# Editing a nanobody against a RelE/ParE family toxin

The starting design is a nanobody that sits against a largely helical face of its target, a RelE/ParE family toxin from a type II toxin-antitoxin system of Myxococcota. Every structure here is a computed model and every outcome a prediction, with nothing measured.

The target, possibly one domain of a larger protein: MKRTLRVLPDAEAELQSAAMWYEEKRRGLGIEFVAVVDRAFQSVLENPEACPVWRPDRPYRKRLLKRFPYVVFFSVDAATVEIVAVAHAKRRPGYWLDRRR

The starting nanobody: EVQLVESGGGLVQPGGSLRLSCAASGRFFSLYNMGWFRQAPGKGRELVASINAADGSTYYPDSVEGRFTISRDNAKRMVYLQMNSLRAEDTAVYYCAATLLSISEDDYDYWGQGTQVTVSS

Structure prediction before any mutation:
Amino acid sequence: MKRTLRVLPDAEAELQSAAMWYEEKRRGLGIEFVAVVDRAFQSVLENPEACPVWRPDRPYRKRLLKRFPYVVFFSVDAATVEIVAVAHAKRRPGYWLDRRR
Amino acid sequence: EVQLVESGGGLVQPGGSLRLSCAASGRFFSLYNMGWFRQAPGKGRELVASINAADGSTYYPDSVEGRFTISRDNAKRMVYLQMNSLRAEDTAVYYCAATLLSISEDDYDYWGQGTQVTVSS
């Protein structure tokens, strides 16, 4: 049983902005950040229910990134994992809740 | 993590046209600025076209401007180079390349294996 991965446009924009910011700080660091995100997305796809629920009254789970102060927020159903945010840990919790599909 | 594979090279007569394709692998293709480089025998590698990931803006050096057009299709993970009005001096191995940084000739992170373009009578 294999789910598809969907990355919301705003989450993709966050990923792009963070990767470019890290690469400007040090050449190669943005590449490392993208690799960490890619591994996190793969891990979520393989076992989404191993990831903690973000809040009990919301249908979202979270995955902390290794090495970088970012959290991946996603929802999951039988067919799809949907990445709703690639969020810096200092951002206001839930700022992404209003995102449209 | 990004792999790039060029195709579409070949033998063409002067004044002819050729379209190169670059197939990219990787989940995050759309994040990368893309470029085409060429290297003729005994010469250094030179940028011949680039396209910015964020706004789609393009760059061409004077030697190919008006003759070459870069484009990309993020949904298909493809980059193209349309080459028109080809000349003998366009003979080279053409490489597709990708980078996260601002487009400069020395900053590309990933490279394809190259495809040969030969322009002769």

Numbering runs sequentially along each chain, without an antibody scheme. In the binder's CDR1 loop, Arg27 reaches the target's Asp38, Phe41 and Gln42, while Phe28 rests on a patch formed by Leu15, Val34, Val37, Asp38 and Phe41. The binder's Ser30 hydrogen-bonds to the target's Glu12, and its Leu31 lies against Leu15 and Gln16.

From CDR3, Leu100 covers the target's Ala19, Gly30 and Ile31, and Leu101 meets Glu23. The binder's Tyr32, Asp109 and Tyr110 also gather around the target's Ile31. Both chains have an arginine at position 27, so keep an eye on which is meant.

Each trial makes one edit to the reference, the best design so far, which at first is the starting design.

## Tyrosine 32 to tryptophan

What happens when the binder's tyrosine 32 becomes tryptophan? The design scores about level with the reference, and tyrosine stays. Either ring lies against the target's Ile31. Tryptophan offers more surface but finds no new partner, which suggests that tyrosine already covers what is useful here.

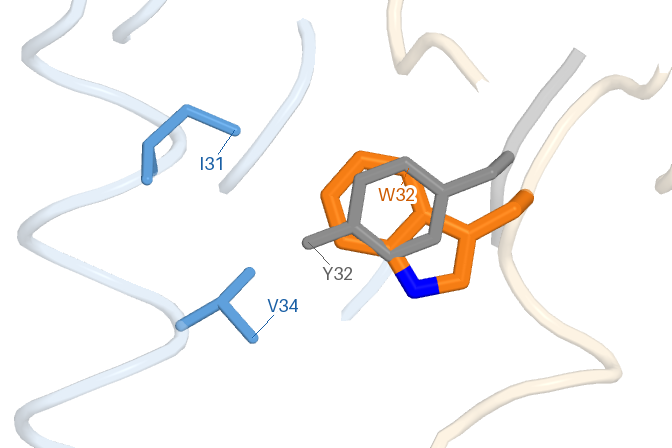
Tyrosine 32 to tryptophan beside the target's Ile31 and Val34, with the old side chain gray, the new one orange and target residues blue. These views use one predicted model apiece and draw its polar contacts as dashes; the text goes by what most predictions agree on, which may be fewer bonds.

## Aspartate 107 to glutamate

How does the design respond to changing aspartate 107 to glutamate in CDR3? Its score is essentially unchanged, so the edit is set aside. Asp107 only grazes the target's Arg27, whereas the longer glutamate forms a salt bridge with it. Exposed charges are already well served by water, which may be why pairing them earns so little.

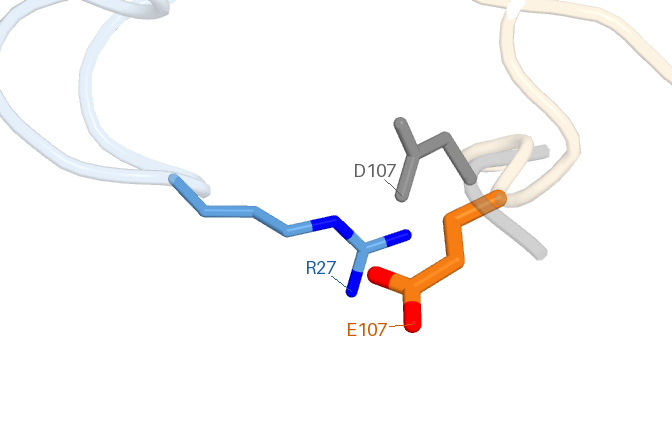
Aspartate 107 to glutamate, with the target's Arg27.

## Tyrosine 32 to isoleucine

Suppose we change the binder's tyrosine 32 to isoleucine: where does that leave us? Far below the reference, which keeps its tyrosine. Tyr32 leans on the target's Ile31, but with isoleucine the complex cannot be modelled with confidence, so there are no new contacts to read. Since tryptophan is tolerated, the position probably needs a broad aromatic ring, either to cover the target or to support the binder's own loops.

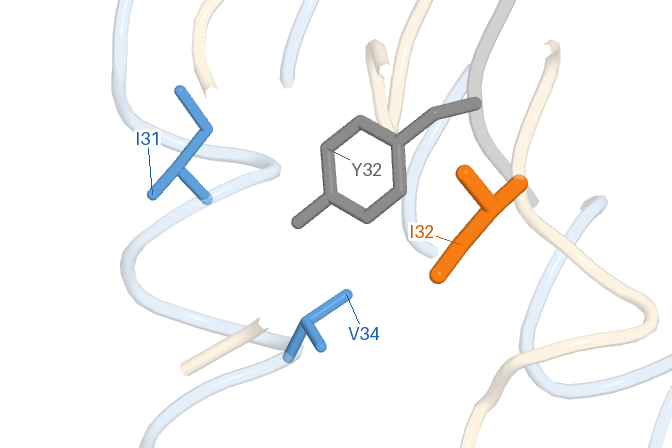
Tyrosine 32 to isoleucine, with the target's Ile31 and Val34.

## Aspartate 55 to glycine

What comes of changing aspartate 55 to glycine in CDR2? This design scores above the reference and takes its place. Neither residue holds a steady contact with the target, so the contacts do not explain the gain. Glycine removes a charge and permits backbone angles that suit tight turns, but either reason is conjecture.

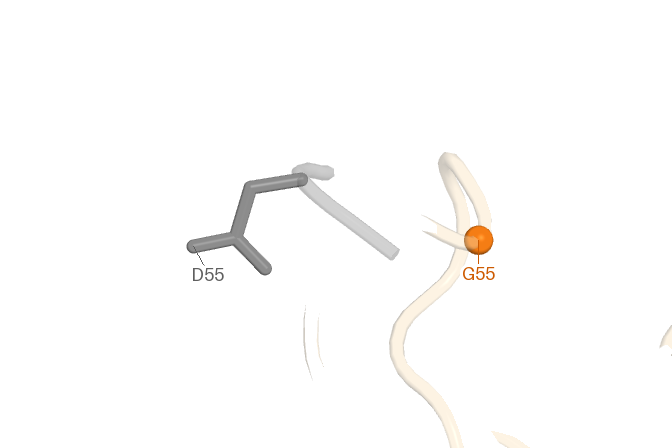
Aspartate 55 to glycine, with the old binder laid onto the new pose and no target residue close enough to draw.

## Serine 30 to aspartate

How does serine 30 to aspartate fare in CDR1? It scores below the reference and is dropped. Ser30 hydrogen-bonds to the target's Glu12, while Asp30 loses that bond and merely brushes the target's Ile31. The pose shifts, and the binder's Phe28 and Leu100 lose touch with Val37 and Ala19, respectively. A likely cause is that a hydrogen-bond donor has become a negative charge facing another negative charge.

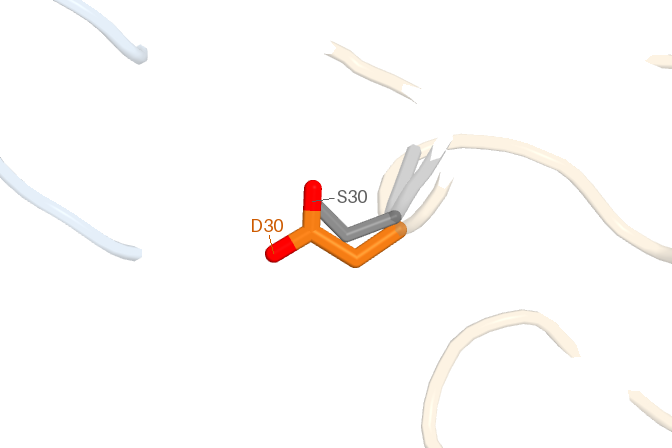
Serine 30 to aspartate, with the old binder laid onto the new pose and no target residue close enough to draw.

## Leucine 31 to methionine

And if the binder's leucine 31 becomes methionine? The score falls below that of the reference, so leucine remains. Both side chains touch the target's Leu15, Gln16 and Val34, and those partners alone cannot account for the difference. Methionine is unbranched and more flexible, and may fill this site less snugly or cost more to hold still.

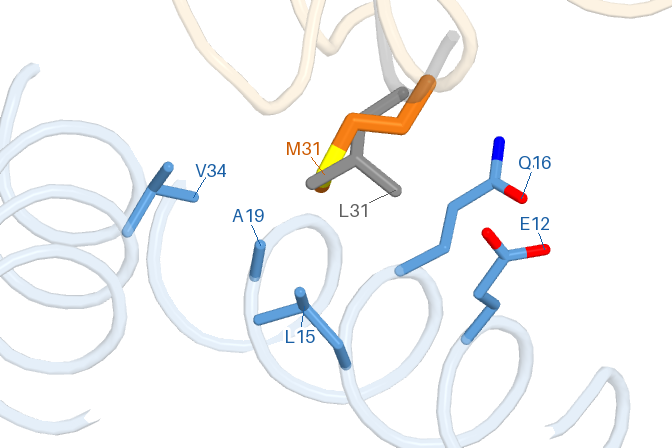
Leucine 31 to methionine, among the target's Glu12, Leu15, Gln16, Ala19 and Val34.

## Tyrosine 110 to leucine

What does tyrosine 110 to leucine do in CDR3? It leaves the score about where it was, and is not carried forward. Tyr110 rests on the target's Ile31, while leucine makes no lasting contact. Elsewhere, the binder's Glu1 gains a backbone hydrogen bond to the target's Asp38, and the binder's Arg27 settles against Asp38 and bonds to its backbone. These gains may offset the loss, or the ring may contribute little.

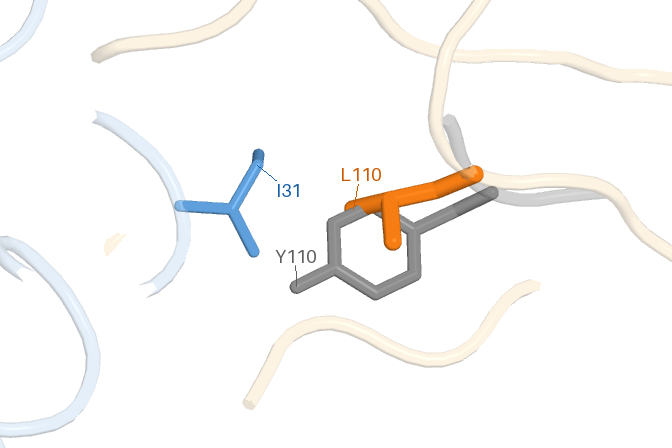
Tyrosine 110 to leucine, with the target's Ile31.

## Leucine 31 to isoleucine

Where does the design land when the binder's leucine 31 changes to isoleucine? It scores above the reference, and we carry the edit forward alongside Gly55. The target partners are again Leu15, Gln16 and Val34, so the explanation may lie in shape. Isoleucine has the same atoms as leucine but branches next to the backbone, which could steady the loop or fit the helical surface more closely.

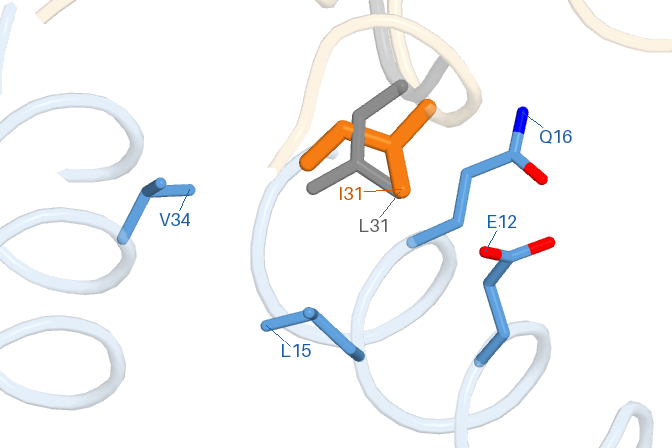
Leucine 31 to isoleucine, among the target's Glu12, Leu15, Gln16 and Val34.

## Serine 104 to threonine

What follows from changing serine 104 to threonine in CDR3? The edited design scores above the reference and becomes the new one. Neither side chain has a steady partner on the target, leaving the gain unexplained by contacts. Threonine keeps the hydroxyl and adds a methyl group, which might help organize the loop.

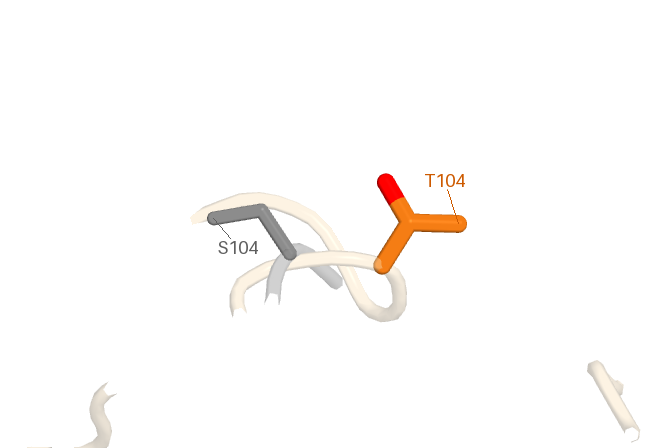
Serine 104 to threonine, with no target residue close enough to draw.

## Alanine 53 to leucine

What is the effect of alanine 53 to leucine in CDR2? The design scores below the reference, and alanine is retained. Ala53 hardly reaches the target's Gln16, whereas leucine presses against it. More contact is not automatically better: a bulky hydrocarbon may crowd this polar side chain or shield it from water without offering a hydrogen bond.

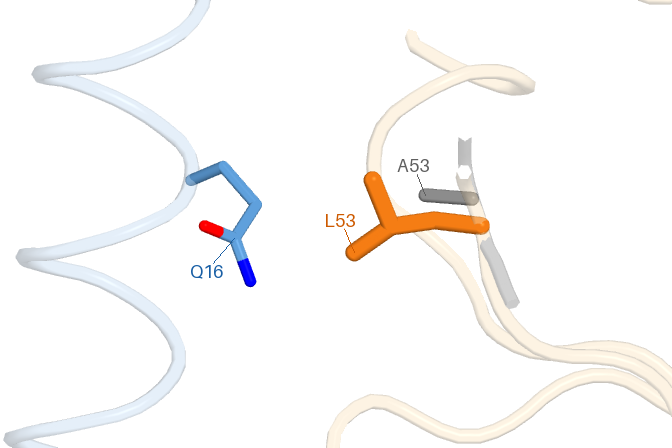
Alanine 53 to leucine, with the target's Gln16.

## Arginine 27 to isoleucine

What if the binder's arginine 27 becomes isoleucine? That puts the score below the reference, so arginine stays. In the reference it lies along the target's Leu5 and Phe41, forms a salt bridge with Asp38 and hydrogen-bonds to Gln42. Isoleucine manages only a glancing contact with Asp38. The site seems to suit arginine's combination of a long nonpolar stem and a charged tip, and isoleucine supplies neither the reach nor the charge.

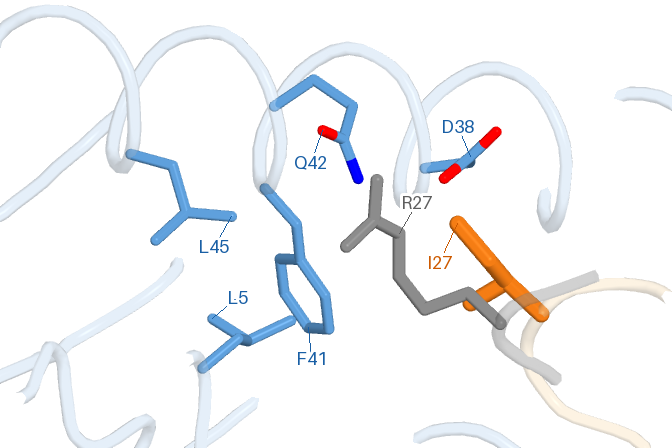
The binder's arginine 27 to isoleucine, with the target's Leu5, Asp38, Phe41, Gln42 and Leu45.

## Leucine 101 to isoleucine

How does leucine 101 to isoleucine play out in CDR3? It scores below the reference and is left behind. Leu101 lies against the target's Glu23 and Arg27, while isoleucine keeps only Glu23. Leucine branches farther from the backbone, which probably helps it span the nonpolar stems of these charged residues. The swap that helps at the binder's position 31 does not transfer here.

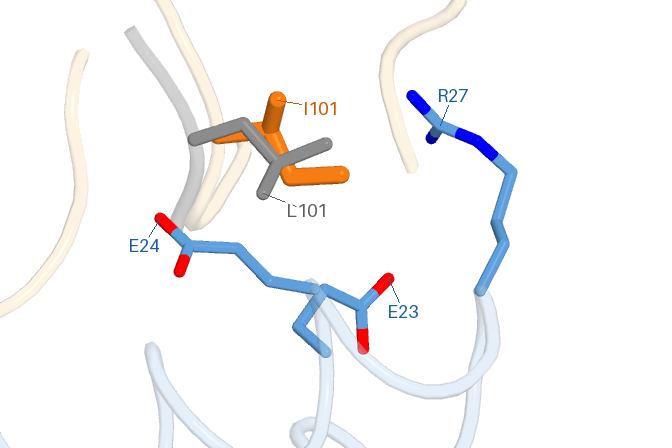
Leucine 101 to isoleucine, with the target's Glu23, Glu24 and Arg27.

## Aspartate 109 to asparagine

What do we get from aspartate 109 to asparagine in CDR3? A design that scores above the reference and succeeds it. Asp109 forms a salt bridge with the target's Arg27, but also sits near the like-charged Glu23. Asparagine gives up the bridge, hydrogen-bonds to Glu23 and stays against the target's Ile31. Turning a repulsion into a hydrogen bond, with little change in shape, appears to be worth more than the lost charge pair.

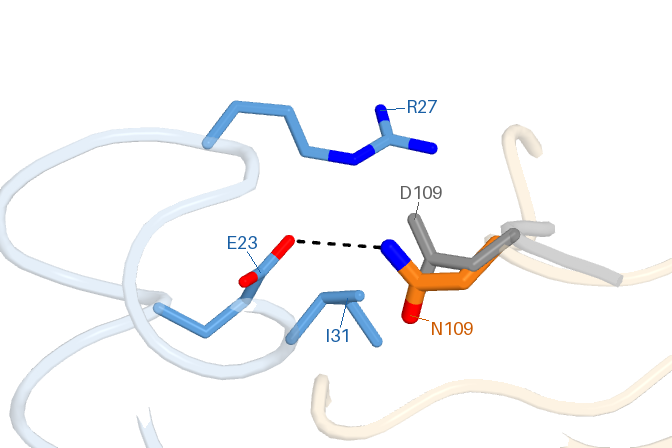
Aspartate 109 to asparagine, with the target's Glu23, Arg27 and Ile31.

## Glycine 56 to arginine

How does the score respond to glycine 56 to arginine in CDR2? It stays roughly even with the reference, which is kept. Neither residue engages the target steadily, so the added bulk and charge presumably face solvent. A backbone hydrogen bond between the binder's Asp107 and the target's Arg27 disappears, at no evident cost.

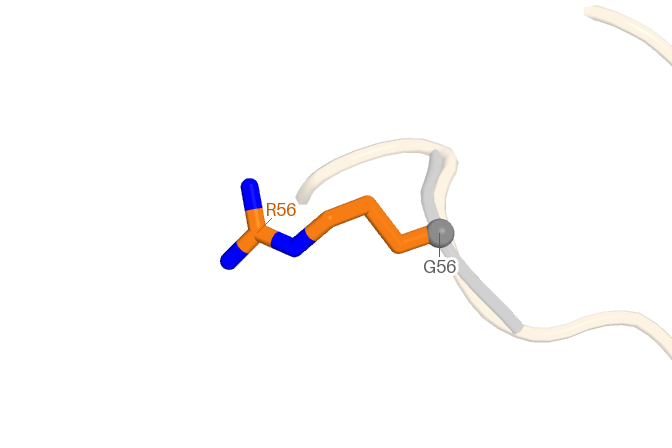
Glycine 56 to arginine, with no target residue close enough to draw.

## Glutamate 105 to serine

What about glutamate 105 to serine in CDR3? The two designs score much alike, and glutamate remains. Position 105 has no stable target contact in either. The binder's Ile31 picks up the target's Val34, while Asp107 again loses its backbone bond to the target's Arg27. These shifts may cancel, or both may be minor.

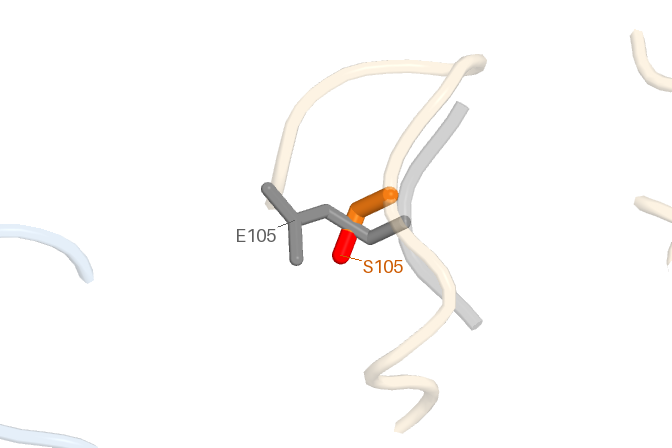
Glutamate 105 to serine, with no target residue close enough to draw.

## Isoleucine 31 to glutamine

What results when the binder's isoleucine 31 becomes glutamine? The design scores far below the reference, and the edit is discarded. In the current reference, isoleucine rests on the target's Glu12 and Gln16, with a backbone hydrogen bond to Gln16. Glutamine touches Leu15 and bonds to the backbone of Gln16.

Nearby, the binder's Ser30 loses its bond to Glu12, and the binder's Arg27 leaves Leu5. A flexible, polar side chain probably fits poorly beside Leu15 and unsettles the rest of CDR1.

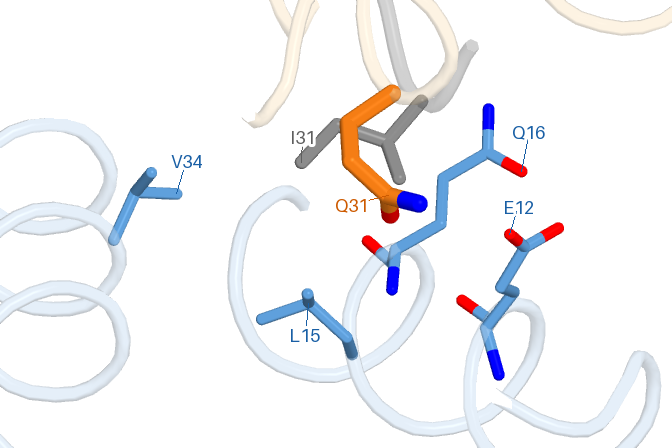
The binder's isoleucine 31 to glutamine, among the target's Glu12, Leu15, Gln16 and Val34.

## Alanine 54 to glycine

Where does alanine 54 to glycine, in CDR2, leave the design? About on a par with the reference, so alanine stays. Neither residue makes a lasting target contact, and the methyl group seems dispensable. The benefit of glycine at position 55 is not repeated next door.

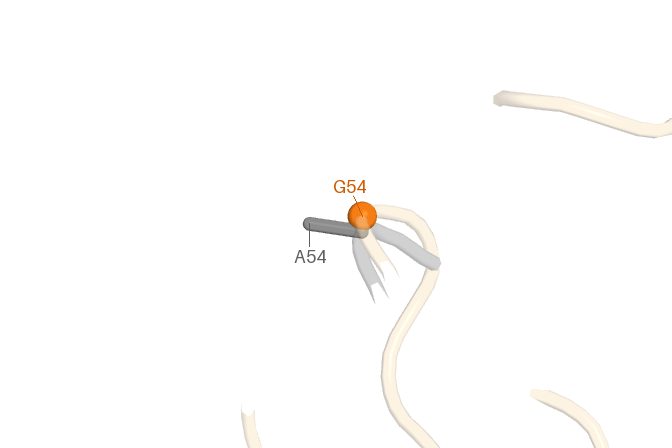
Alanine 54 to glycine, with no target residue close enough to draw.

## Asparagine 52 to aspartate

What happens with asparagine 52 to aspartate, also in CDR2? The score shows no real change, and the reference stands. There is no steady target contact before or after. Exchanging amide and acid matters at position 109, beside the target's Glu23, but here the charge apparently has nothing on the target to attract or repel.

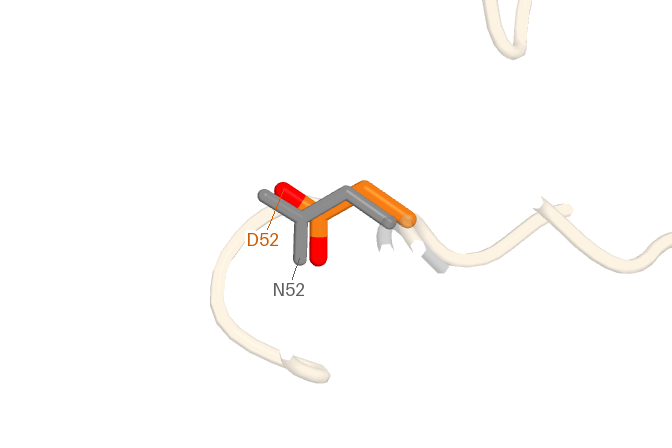
Asparagine 52 to aspartate, with no target residue close enough to draw.

## Isoleucine 31 to valine

How does the design fare when the binder's isoleucine 31 becomes valine? It scores below the reference, which keeps isoleucine. Valine touches the target's Leu15 and Gln16 but lacks isoleucine's contact with Glu12 and its backbone bond to Gln16. The binder's Asp107 also loses its backbone bond to the target's Arg27, though that loss is tolerated in other trials. Valine shares isoleucine's branching but is a carbon shorter, suggesting that this site needs size as well as shape.

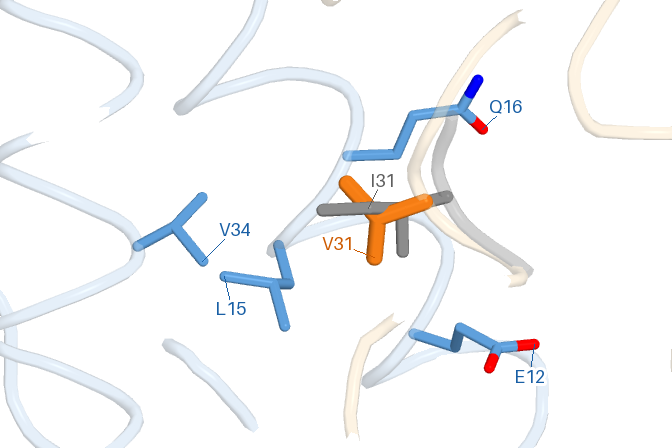
The binder's isoleucine 31 to valine, among the target's Glu12, Leu15, Gln16 and Val34.

## The resulting design

The best design overall carries leucine 31 to isoleucine, aspartate 55 to glycine, serine 104 to threonine and aspartate 109 to asparagine. It scores far above the starting design, and its interface is predicted with confidence.

Its sequence: EVQLVESGGGLVQPGGSLRLSCAASGRFFSIYNMGWFRQAPGKGRELVASINAAGGSTYYPDSVEGRFTISRDNAKRMVYLQMNSLRAEDTAVYYCAATLLSITEDDYNYWGQGTQVTVSS

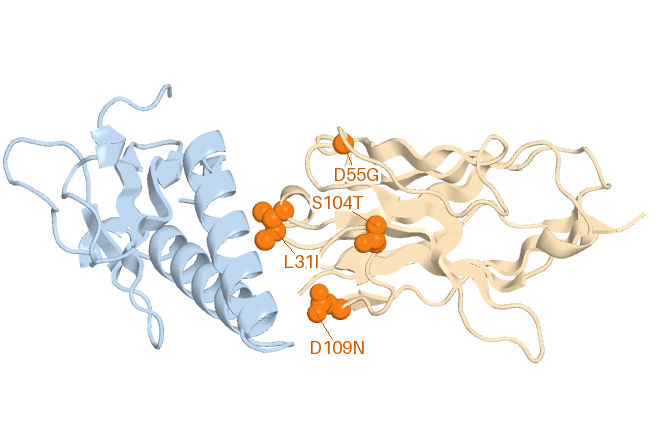
The whole final complex, with the target pale blue, the binder pale orange and the side chains that differ from the start shown as orange spheres.

## What this target wants from a binder

In CDR1, the predictions favor a long, positive arginine at position 27, reaching the target's Leu5, Asp38 and Gln42, and a small hydrogen-bond donor at 30, facing Glu12. At 31 they favor a branched hydrophobic side chain of sufficient size, with isoleucine the best of those tried. Position 32 appears to need an aromatic ring against the target's Ile31.

In CDR3, they favor leucine at 101 beside the target's Glu23, and a neutral amide at 109 that can hydrogen-bond to that glutamate. The binder's Phe28 and Leu100 cover much of the target's nonpolar surface in the models, though neither is tested by an edit. Gly55 and Thr104 are favored for reasons the contacts do not reveal.

The predictions argue against an acid facing the target's Glu12 or Glu23, leucine's bulk at binder position 53, and a polar, unbranched or undersized side chain at binder position 31. Nor do they reward a new contact for its own sake: what they favor is a side chain whose shape and charge suit its neighbors.